The target is mouse Cystatin-11: KTFIRIEEVSALESSVKETLEYVTDEYNKKSEDLYNFRILRILKIMKQVTGHLEYHITVEMQRTTCLKTETSLCDIQKGELHKKIQCYFSVYAIPWVEVFKILKKNCTDIS

The starting antibody Fv, with its heavy (HC) and light (LC) chains each numbered sequentially: VH: QVQLVQSGAEVKKPGSSVKVSCKASGGTSTNYVIHWVRQAPGQGLEWIGRINIYYGRTNYNQKFKGRATITADKSTSTAYMELSSLRSEDTAVYYCARLSLGDNGILEYWGQGTLVTVSS VL: QIQLTQSPSSLSASVGDRVTITCSASSSINLLYWYQQKPGKAPKAWIYYASNLYSGVPSRFSGSGSGTDYTLTISSLQPEDFATYYCQQLQRLPLTFGGGTKVEIK

Here is the predicted structure of the unmutated complex.
């Protein structure tokens, strides 16, 4: 049995940026919301190394002004359309070939 | 369904360059990564490099660094592999390949291959 | 770079035979894949994560191994199994393939 190593890592770690891009894209693709969400705050990132690499990512995301079909950088919704969520993602990763798979997702409204 | 269509066969002289295209169509995967693999006649498979078509990120096999250039046009979902300073040992079938939609890392989708023949 | 050494480089076998192909890695890995290739065709995805059969691969195929030593086994060889089999590692760049094992009709 392989030892499990879990450590907290920063968003500056080389593979974390690609992983955050992946979870954002995947969340928006599967969301039924009219607008895209964007990560605005990273609460915690844990790196788990067993026989493979997993990231455990907790972020705050907010609804943007971009419709789901838009890919540009978008402003955050204000007023009645404002929405803020806290999401946890567990992600299997092979970052050097950009293979990612969300293993678990849990999001709650925290507006 | 995912489909990879490559440009046609080419005959080149030593010292010249070749640019092979690979157009991806079908599927709406978050995986935008195209790999390039070659196979010399009667030989095994050799990885050249890869590109993320959407973000432009590349990695190269060090053996080909300086001679191979992998680029992409995301508006047409097309990857390109250019190999310069061609030698006879570069004669091979060049494949593009894409990862499985199941995110297991296996190269599931392969283009039909492009034969590049380098001869004087 | 991680070298993958396949053995044997070729073998002759009859329909119904049990066939075992080995793939040895120059350092310990856990992301090992297998491909089948027939002449004139692109490789086909066959086994991922050493032991998981890709969709549509017959159950007579199996993969096993860990660390540096991996095997692909065909329990009862069929006519459509005559092909060249390549192992491939995804553990580190550059991605590397084994030299291939050609399975021929006896």

All structures and binding effects here are computed estimates that would need confirming at the bench.

## Step 1: HC 55, HC 57 and LC 90

HC Tyr55 to Arg, HC Arg57 to Lys and LC Leu90 to Ile came first. On the target, the tyrosine had touched Glu21 and Asp25, the arginine had salt-bridged Glu21 and Glu98, and the leucine had contacted Ile94, Trp96 and Val97.

Next to the parent (the best design so far), this variant was predicted to bind worse. No reliable pose emerged, leaving the cause unclear.

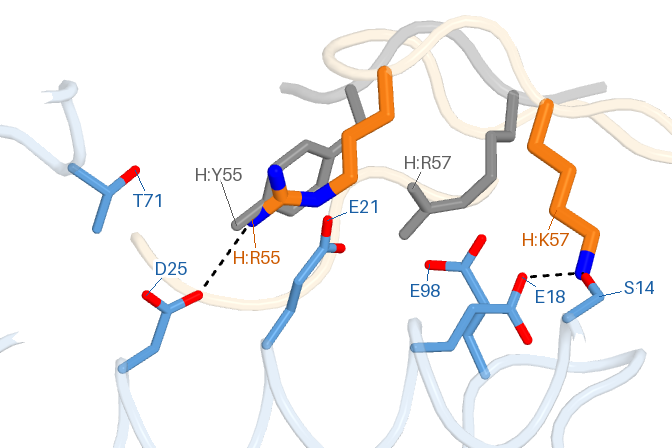
HC Arg57 to Lys and HC Tyr55 to Arg near target Glu18, Glu21, Asp25 and Glu98, with old side chains gray, new ones orange and target residues blue. Dashes in these pictures mark polar contacts in a single prediction; a bond that most other predictions lack is treated as absent in the text.

## Step 2: HC 33, 54 and 55

HC Val33 to Ala and HC Tyr54 to Lys accompanied HC Tyr55 to Arg. The valine had rested against target Glu98, while HC Tyr54 only grazed target Thr71.

The predicted binding outlook was probably negative, and the parent stayed. The complex was too uncertain to separate the three effects.

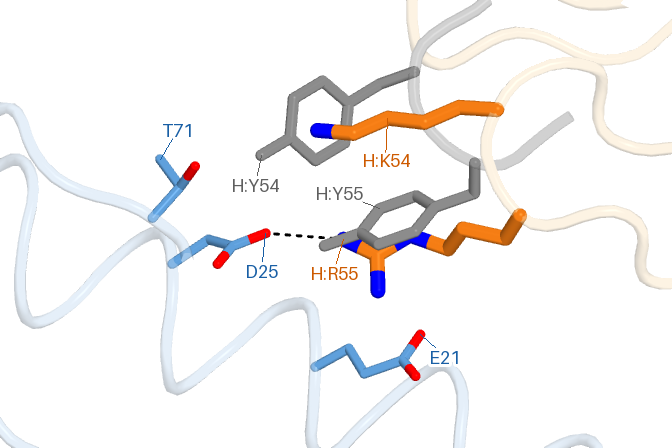
HC Tyr55 to Arg and HC Tyr54 to Lys near target Glu21, Asp25 and Thr71.

## Step 3: HC 28, HC 32 and LC 90

HC Thr28 to Asp and HC Tyr32 to Arg joined LC Leu90 to Ile. The threonine had brushed target Lys29, and the tyrosine had no stable contact.

As a variant of the parent, this was a weaker predicted binder, with no dependable pose. Sharing the LC change with step 1 made it a suspect.

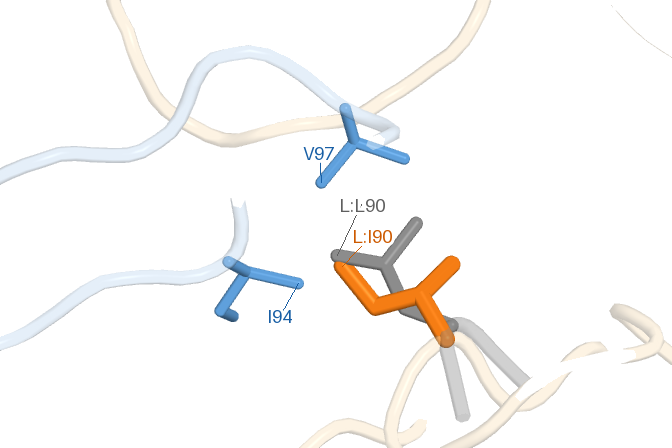
LC Leu90 to Ile beside target Ile94 and Val97.

## Step 4: HC 31, 32 and 103

The changes were HC Asn31 to Tyr, HC Tyr32 to Leu and HC Asp103 to Glu. Only the aspartate had held a steady contact, with target Lys101.

This variant was predicted to bind better than the parent and replaced it. HC Tyr31 lay against target Tyr22, Glu98 and Phe100 and hydrogen-bonded to that glutamate. HC Glu103 kept the lysine contact, and HC Leu32 made none. A ring reaching an aromatic patch seemed the likeliest explanation, though it was not tested alone.

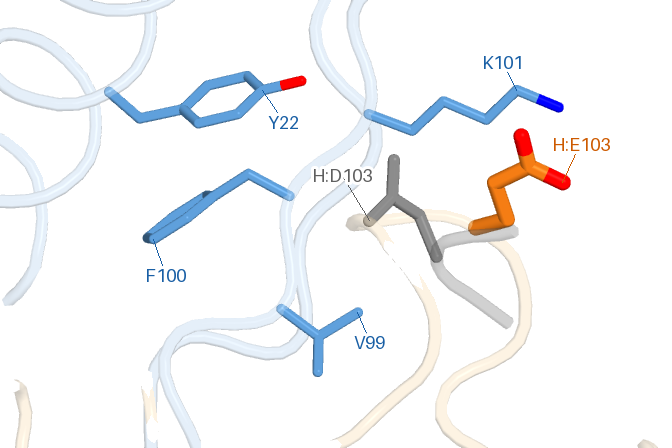
HC Asp103 to Glu with target Val99, Phe100 and Lys101.

## Step 5: HC 55 and 104

HC Tyr55 to Lys came with HC Asn104 to Thr. The tyrosine had touched target Glu21 and hydrogen-bonded to target Asp25; the asparagine had no regular partner.

The computed binding outlook was negative. HC Lys55 salt-bridged target Asp25 and HC Glu103 bridged target Lys101, but HC Tyr31 lost target Tyr22 and Glu98. Those losses may have outweighed the new charge pairs.

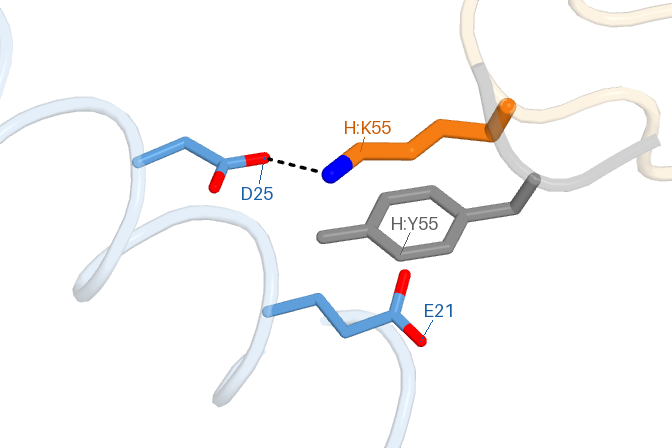
HC Tyr55 to Lys beside target Glu21 and Asp25.

## Step 6: HC 55, 105 and 107

HC Tyr55 to Lys returned, with HC Gly105 to Ala and HC Leu107 to Phe. The glycine had scarcely reached target Val99, and the leucine had no lasting contact.

This was a stronger predicted binder and became the parent. HC Lys55 salt-bridged target Asp25 while still touching target Glu21, and HC Ala105 set its methyl against target Val99. HC Phe107 made no steady contact. Since step 5 also carried the lysine, the accompanying changes probably made the difference.

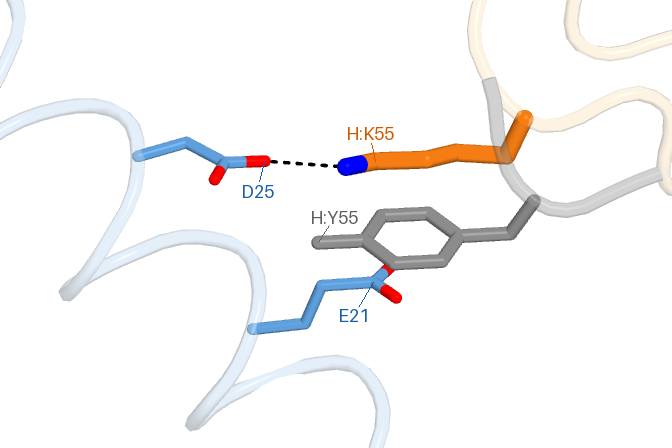
HC Tyr55 to Lys with target Glu21 and Asp25.

## Step 7: HC 55, HC 103 and LC 92

HC Lys55 to Arg, HC Glu103 to Asp and LC Arg92 to Lys all preserved charge. The old residues had, respectively, engaged the target's acidic helix, touched its Tyr92 and skimmed its Trp96.

Next to the parent, the variant was expected to bind about equally well, and it was not kept. HC Arg55 salt-bridged target Glu21 and Asp25, and HC Asp103 bridged target Lys101, while LC Leu31 lost target Ile94. Gains and losses may have cancelled.

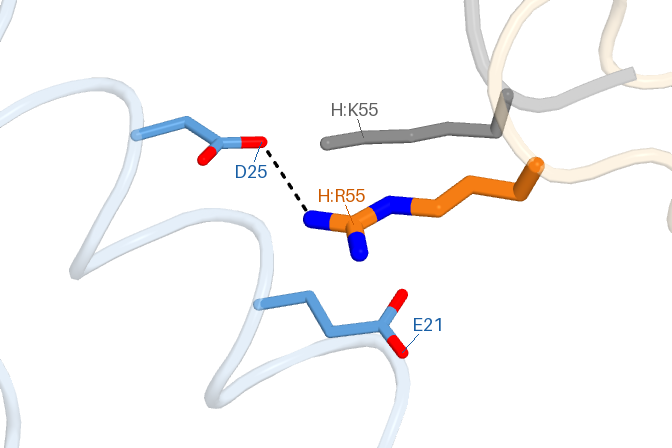
HC Lys55 to Arg near target Glu21 and Asp25.

## Step 8: HC 100 and LC 90

HC Ser100 to Trp was paired with LC Leu90 to Val. The serine had grazed target Val99, and the leucine's backbone had hydrogen-bonded to target Trp96.

The predicted binding outlook was strongly negative, with no trustworthy pose. Tryptophan may have crowded its loop, or the beta-branched valine may have disturbed that backbone bond.

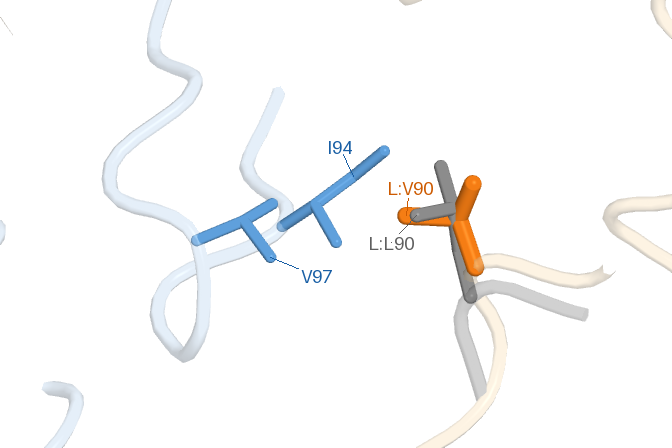
LC Leu90 to Val beside target Ile94 and Val97.

## Step 9: HC 103, HC 106 and LC 90

This step combined HC Glu103 to Asp, HC Ile106 to Leu and LC Leu90 to Phe. The glutamate had met target Tyr92 and LC Leu90 target Trp96; the isoleucine had no consistent partner.

The result was a far weaker predicted binder that could not be placed reliably. With isoleucine, valine and phenylalanine all in losing variants, LC 90 appeared to need leucine's shape.

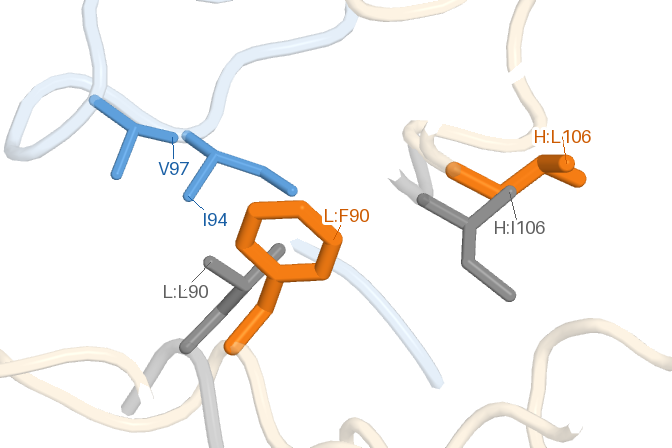
LC Leu90 to Phe and HC Ile106 to Leu with target Ile94 and Val97.

## Step 10: HC 99 and 103

HC Leu99 to Ala accompanied HC Glu103 to Asp. The leucine had nestled against target Val97 and Val99.

Next to the parent, this variant was predicted to bind far worse, and its pose was unresolved. The aspartate had been tolerated in step 7, so lost hydrophobic packing was the likelier cause.

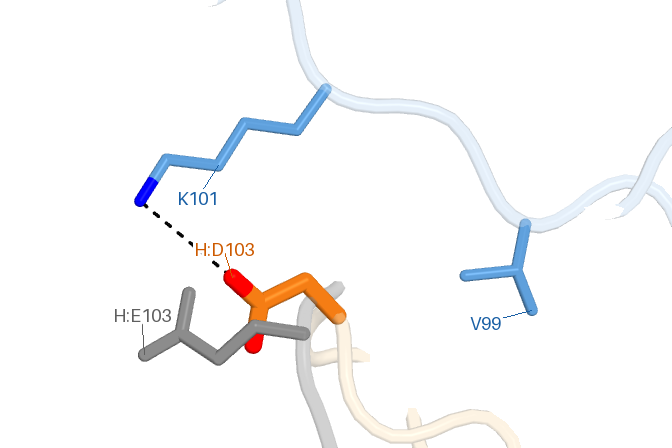
HC Glu103 to Asp near target Val99 and Lys101, with the old binder laid onto the new pose.

## Step 11: HC 100 and LC 49

HC Ser100 to Val came with LC Tyr49 to Val. The serine had just reached target Val99, and the tyrosine no longer held its starting contact with target Tyr92.

The computed binding outlook was slightly positive, and both changes were carried forward. Neither valine gained a contact, so the contacts did not explain the improvement.

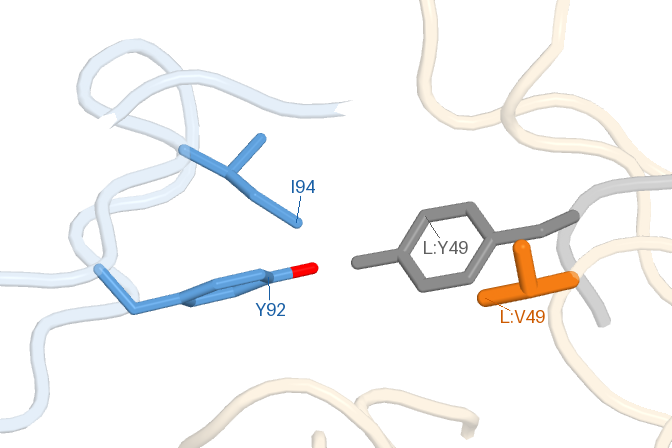
LC Tyr49 to Val near target Tyr92 and Ile94.

## Step 12: HC 31, 50 and 103

The changes were HC Tyr31 to Asp, HC Arg50 to Met and HC Glu103 to Phe. On the target, the tyrosine had touched Phe100 and the glutamate Tyr92, while the arginine had salt-bridged Glu98 and hydrogen-bonded to the Trp96 backbone.

As a variant of the parent, this was a weaker modelled binder. HC Met50 touched target Val97, and HC Phe103 met target Tyr92 and Leu103. However, target Glu98 lost a positive partner and gained a negative neighbour in HC Asp31, which probably cost more than the packing repaid.

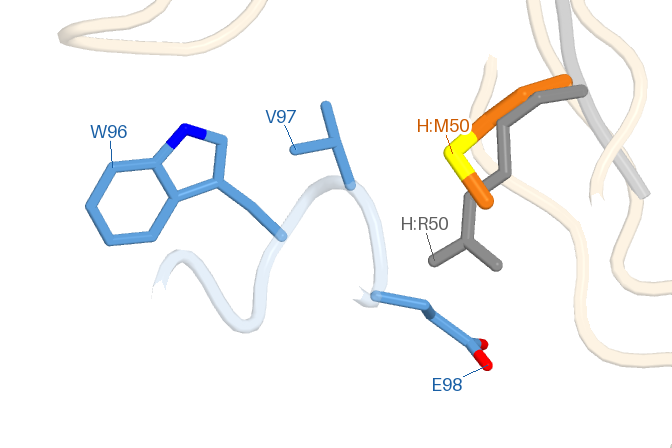
HC Arg50 to Met beside target Trp96, Val97 and Glu98.

## Step 13: HC 31, HC 102 and LC 30

Next came HC Tyr31 to Trp, HC Gly102 to Phe and LC Asn30 to Phe. On the target, the tyrosine had met Phe100, the glycine had skimmed Tyr92, Val99 and Lys101, and the asparagine had hydrogen-bonded to the Gly51 backbone.

The variant was predicted to bind about as well as the parent, which stayed. HC Trp31 reached target Glu21, Tyr22, Glu98 and Phe100, and both phenylalanines found packing partners. Losing the asparagine's hydrogen bond and covering charged groups may have offset those gains.

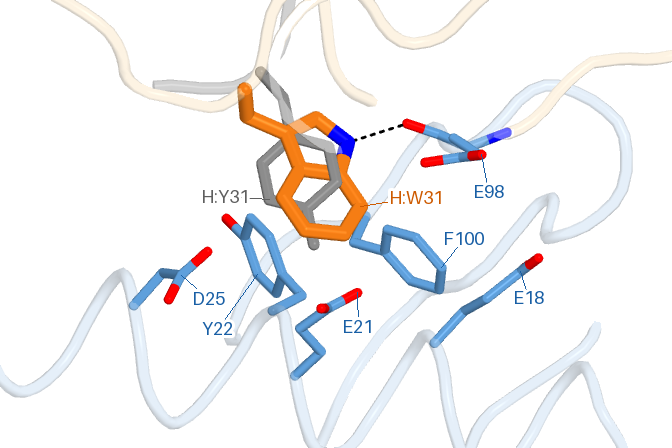
HC Tyr31 to Trp among target Glu21, Tyr22, Glu98 and Phe100.

## Step 14: HC 55, 99 and 103

HC Lys55 to Tyr joined HC Leu99 to Ala and HC Glu103 to Asp. The lysine had salt-bridged target Glu21 and Asp25, and the leucine had covered target Val97 and Val99.

The predicted binding outlook was sharply negative. HC Tyr55 hydrogen-bonded to target Asp25, and HC Ala99 reached only target Val99. Losing both charge pairing and hydrophobic bulk plausibly explained the drop.

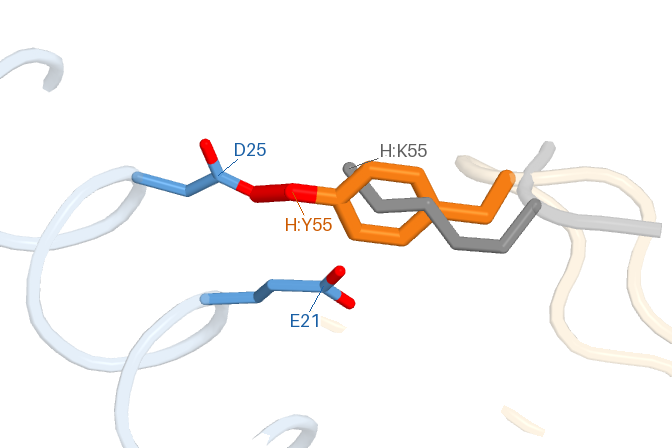
HC Lys55 to Tyr beside target Glu21 and Asp25.

## Step 15: HC 99, 103 and 105

HC Ala105 to Gly was combined with HC Leu99 to Ala and HC Glu103 to Asp. Both HC Ala105 and HC Leu99 had pressed against target Val99.

This was a far weaker predicted binder than the parent. HC Ala99 and HC Gly105 hardly reached that valine, and HC Asp103 had no stable contact. The shorter side chains probably left the hydrophobic patch poorly covered.

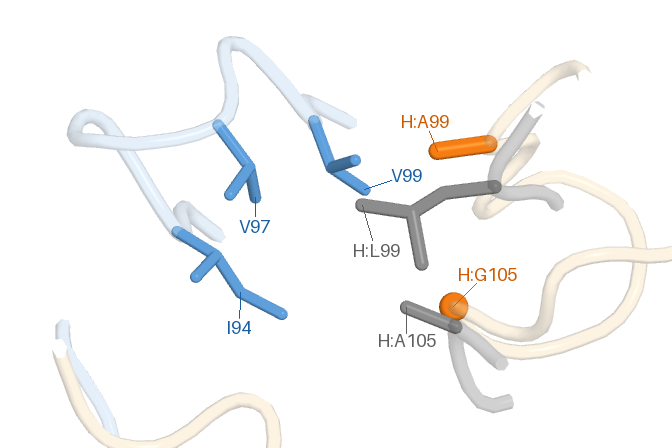
HC Leu99 to Ala and HC Ala105 to Gly near target Ile94, Val97 and Val99.

## Step 16: LC 30 and 31

LC Asn30 to Asp came with LC Leu31 to Phe. The asparagine had hydrogen-bonded to the target's Gly51 backbone, and the leucine had leaned on its Ile94.

Next to the parent, this variant was predicted to bind far worse, and no credible pose emerged. Step 13 had replaced the asparagine without net loss, so the new charge or the bulkier ring seemed likelier causes than the missing amide.

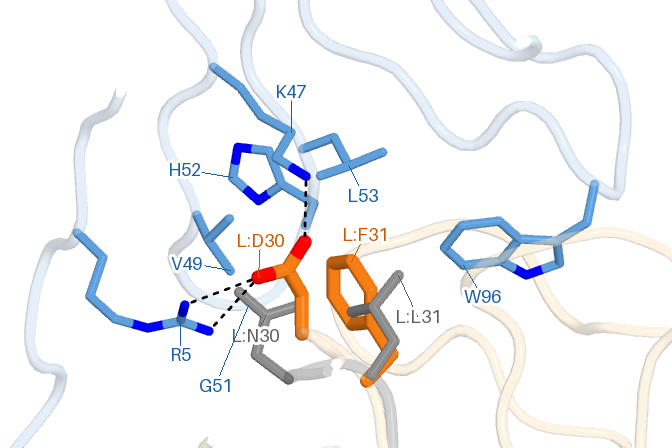
LC Leu31 to Phe and LC Asn30 to Asp near target Gly51, His52 and Trp96, with the old binder laid onto the new pose.

## What this target wants

The best design came from step 11 and was predicted to bind far better than the start, with moderate confidence in its interface: VH: QVQLVQSGAEVKKPGSSVKVSCKASGGTSTYLVIHWVRQAPGQGLEWIGRINIYKGRTNYNQKFKGRATITADKSTSTAYMELSSLRSEDTAVYYCARLVLGENAIFEYWGQGTLVTVSS VL: QIQLTQSPSSLSASVGDRVTITCSASSSINLLYWYQQKPGKAPKAWIYVASNLYSGVPSRFSGSGSGTDYTLTISSLQPEDFATYYCQQLQRLPLTFGGGTKVEIK

It carried HC Asn31 to Tyr, HC Tyr32 to Leu, HC Tyr55 to Lys, HC Ser100 to Val, HC Asp103 to Glu, HC Gly105 to Ala, HC Leu107 to Phe and LC Tyr49 to Val.

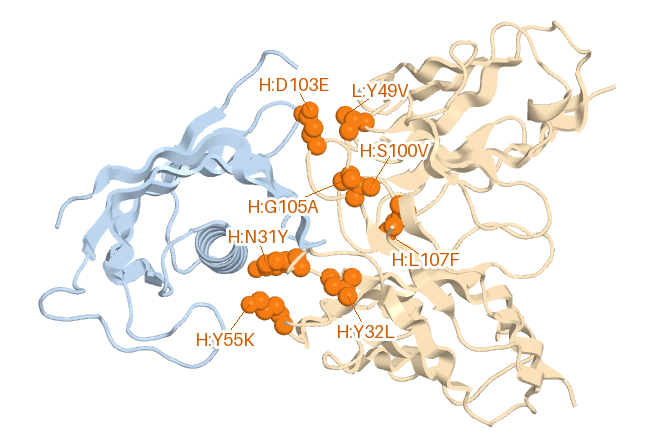
The final complex, with the target pale blue, the binder pale orange and side chains that differ from the start as orange spheres.

The predictions favored close aliphatic packing over target Ile94, Trp96, Val97 and Val99, supplied by HC Leu99, HC Leu101, HC Ala105 and the leucines at LC 31, 93 and 95. For target Glu18, Glu21, Asp25 and Glu98, they favored positive partners in HC Arg50, HC Lys55 and HC Arg57. An aromatic ring at HC 31 appeared to suit target Phe100.

Although no change was tested alone, the predictions argued against shrinking HC Leu99, replacing LC Leu90, or putting an acid beside target Glu98. Extra rings or salt bridges did not reliably improve modelled binding when existing contacts were lost along the way.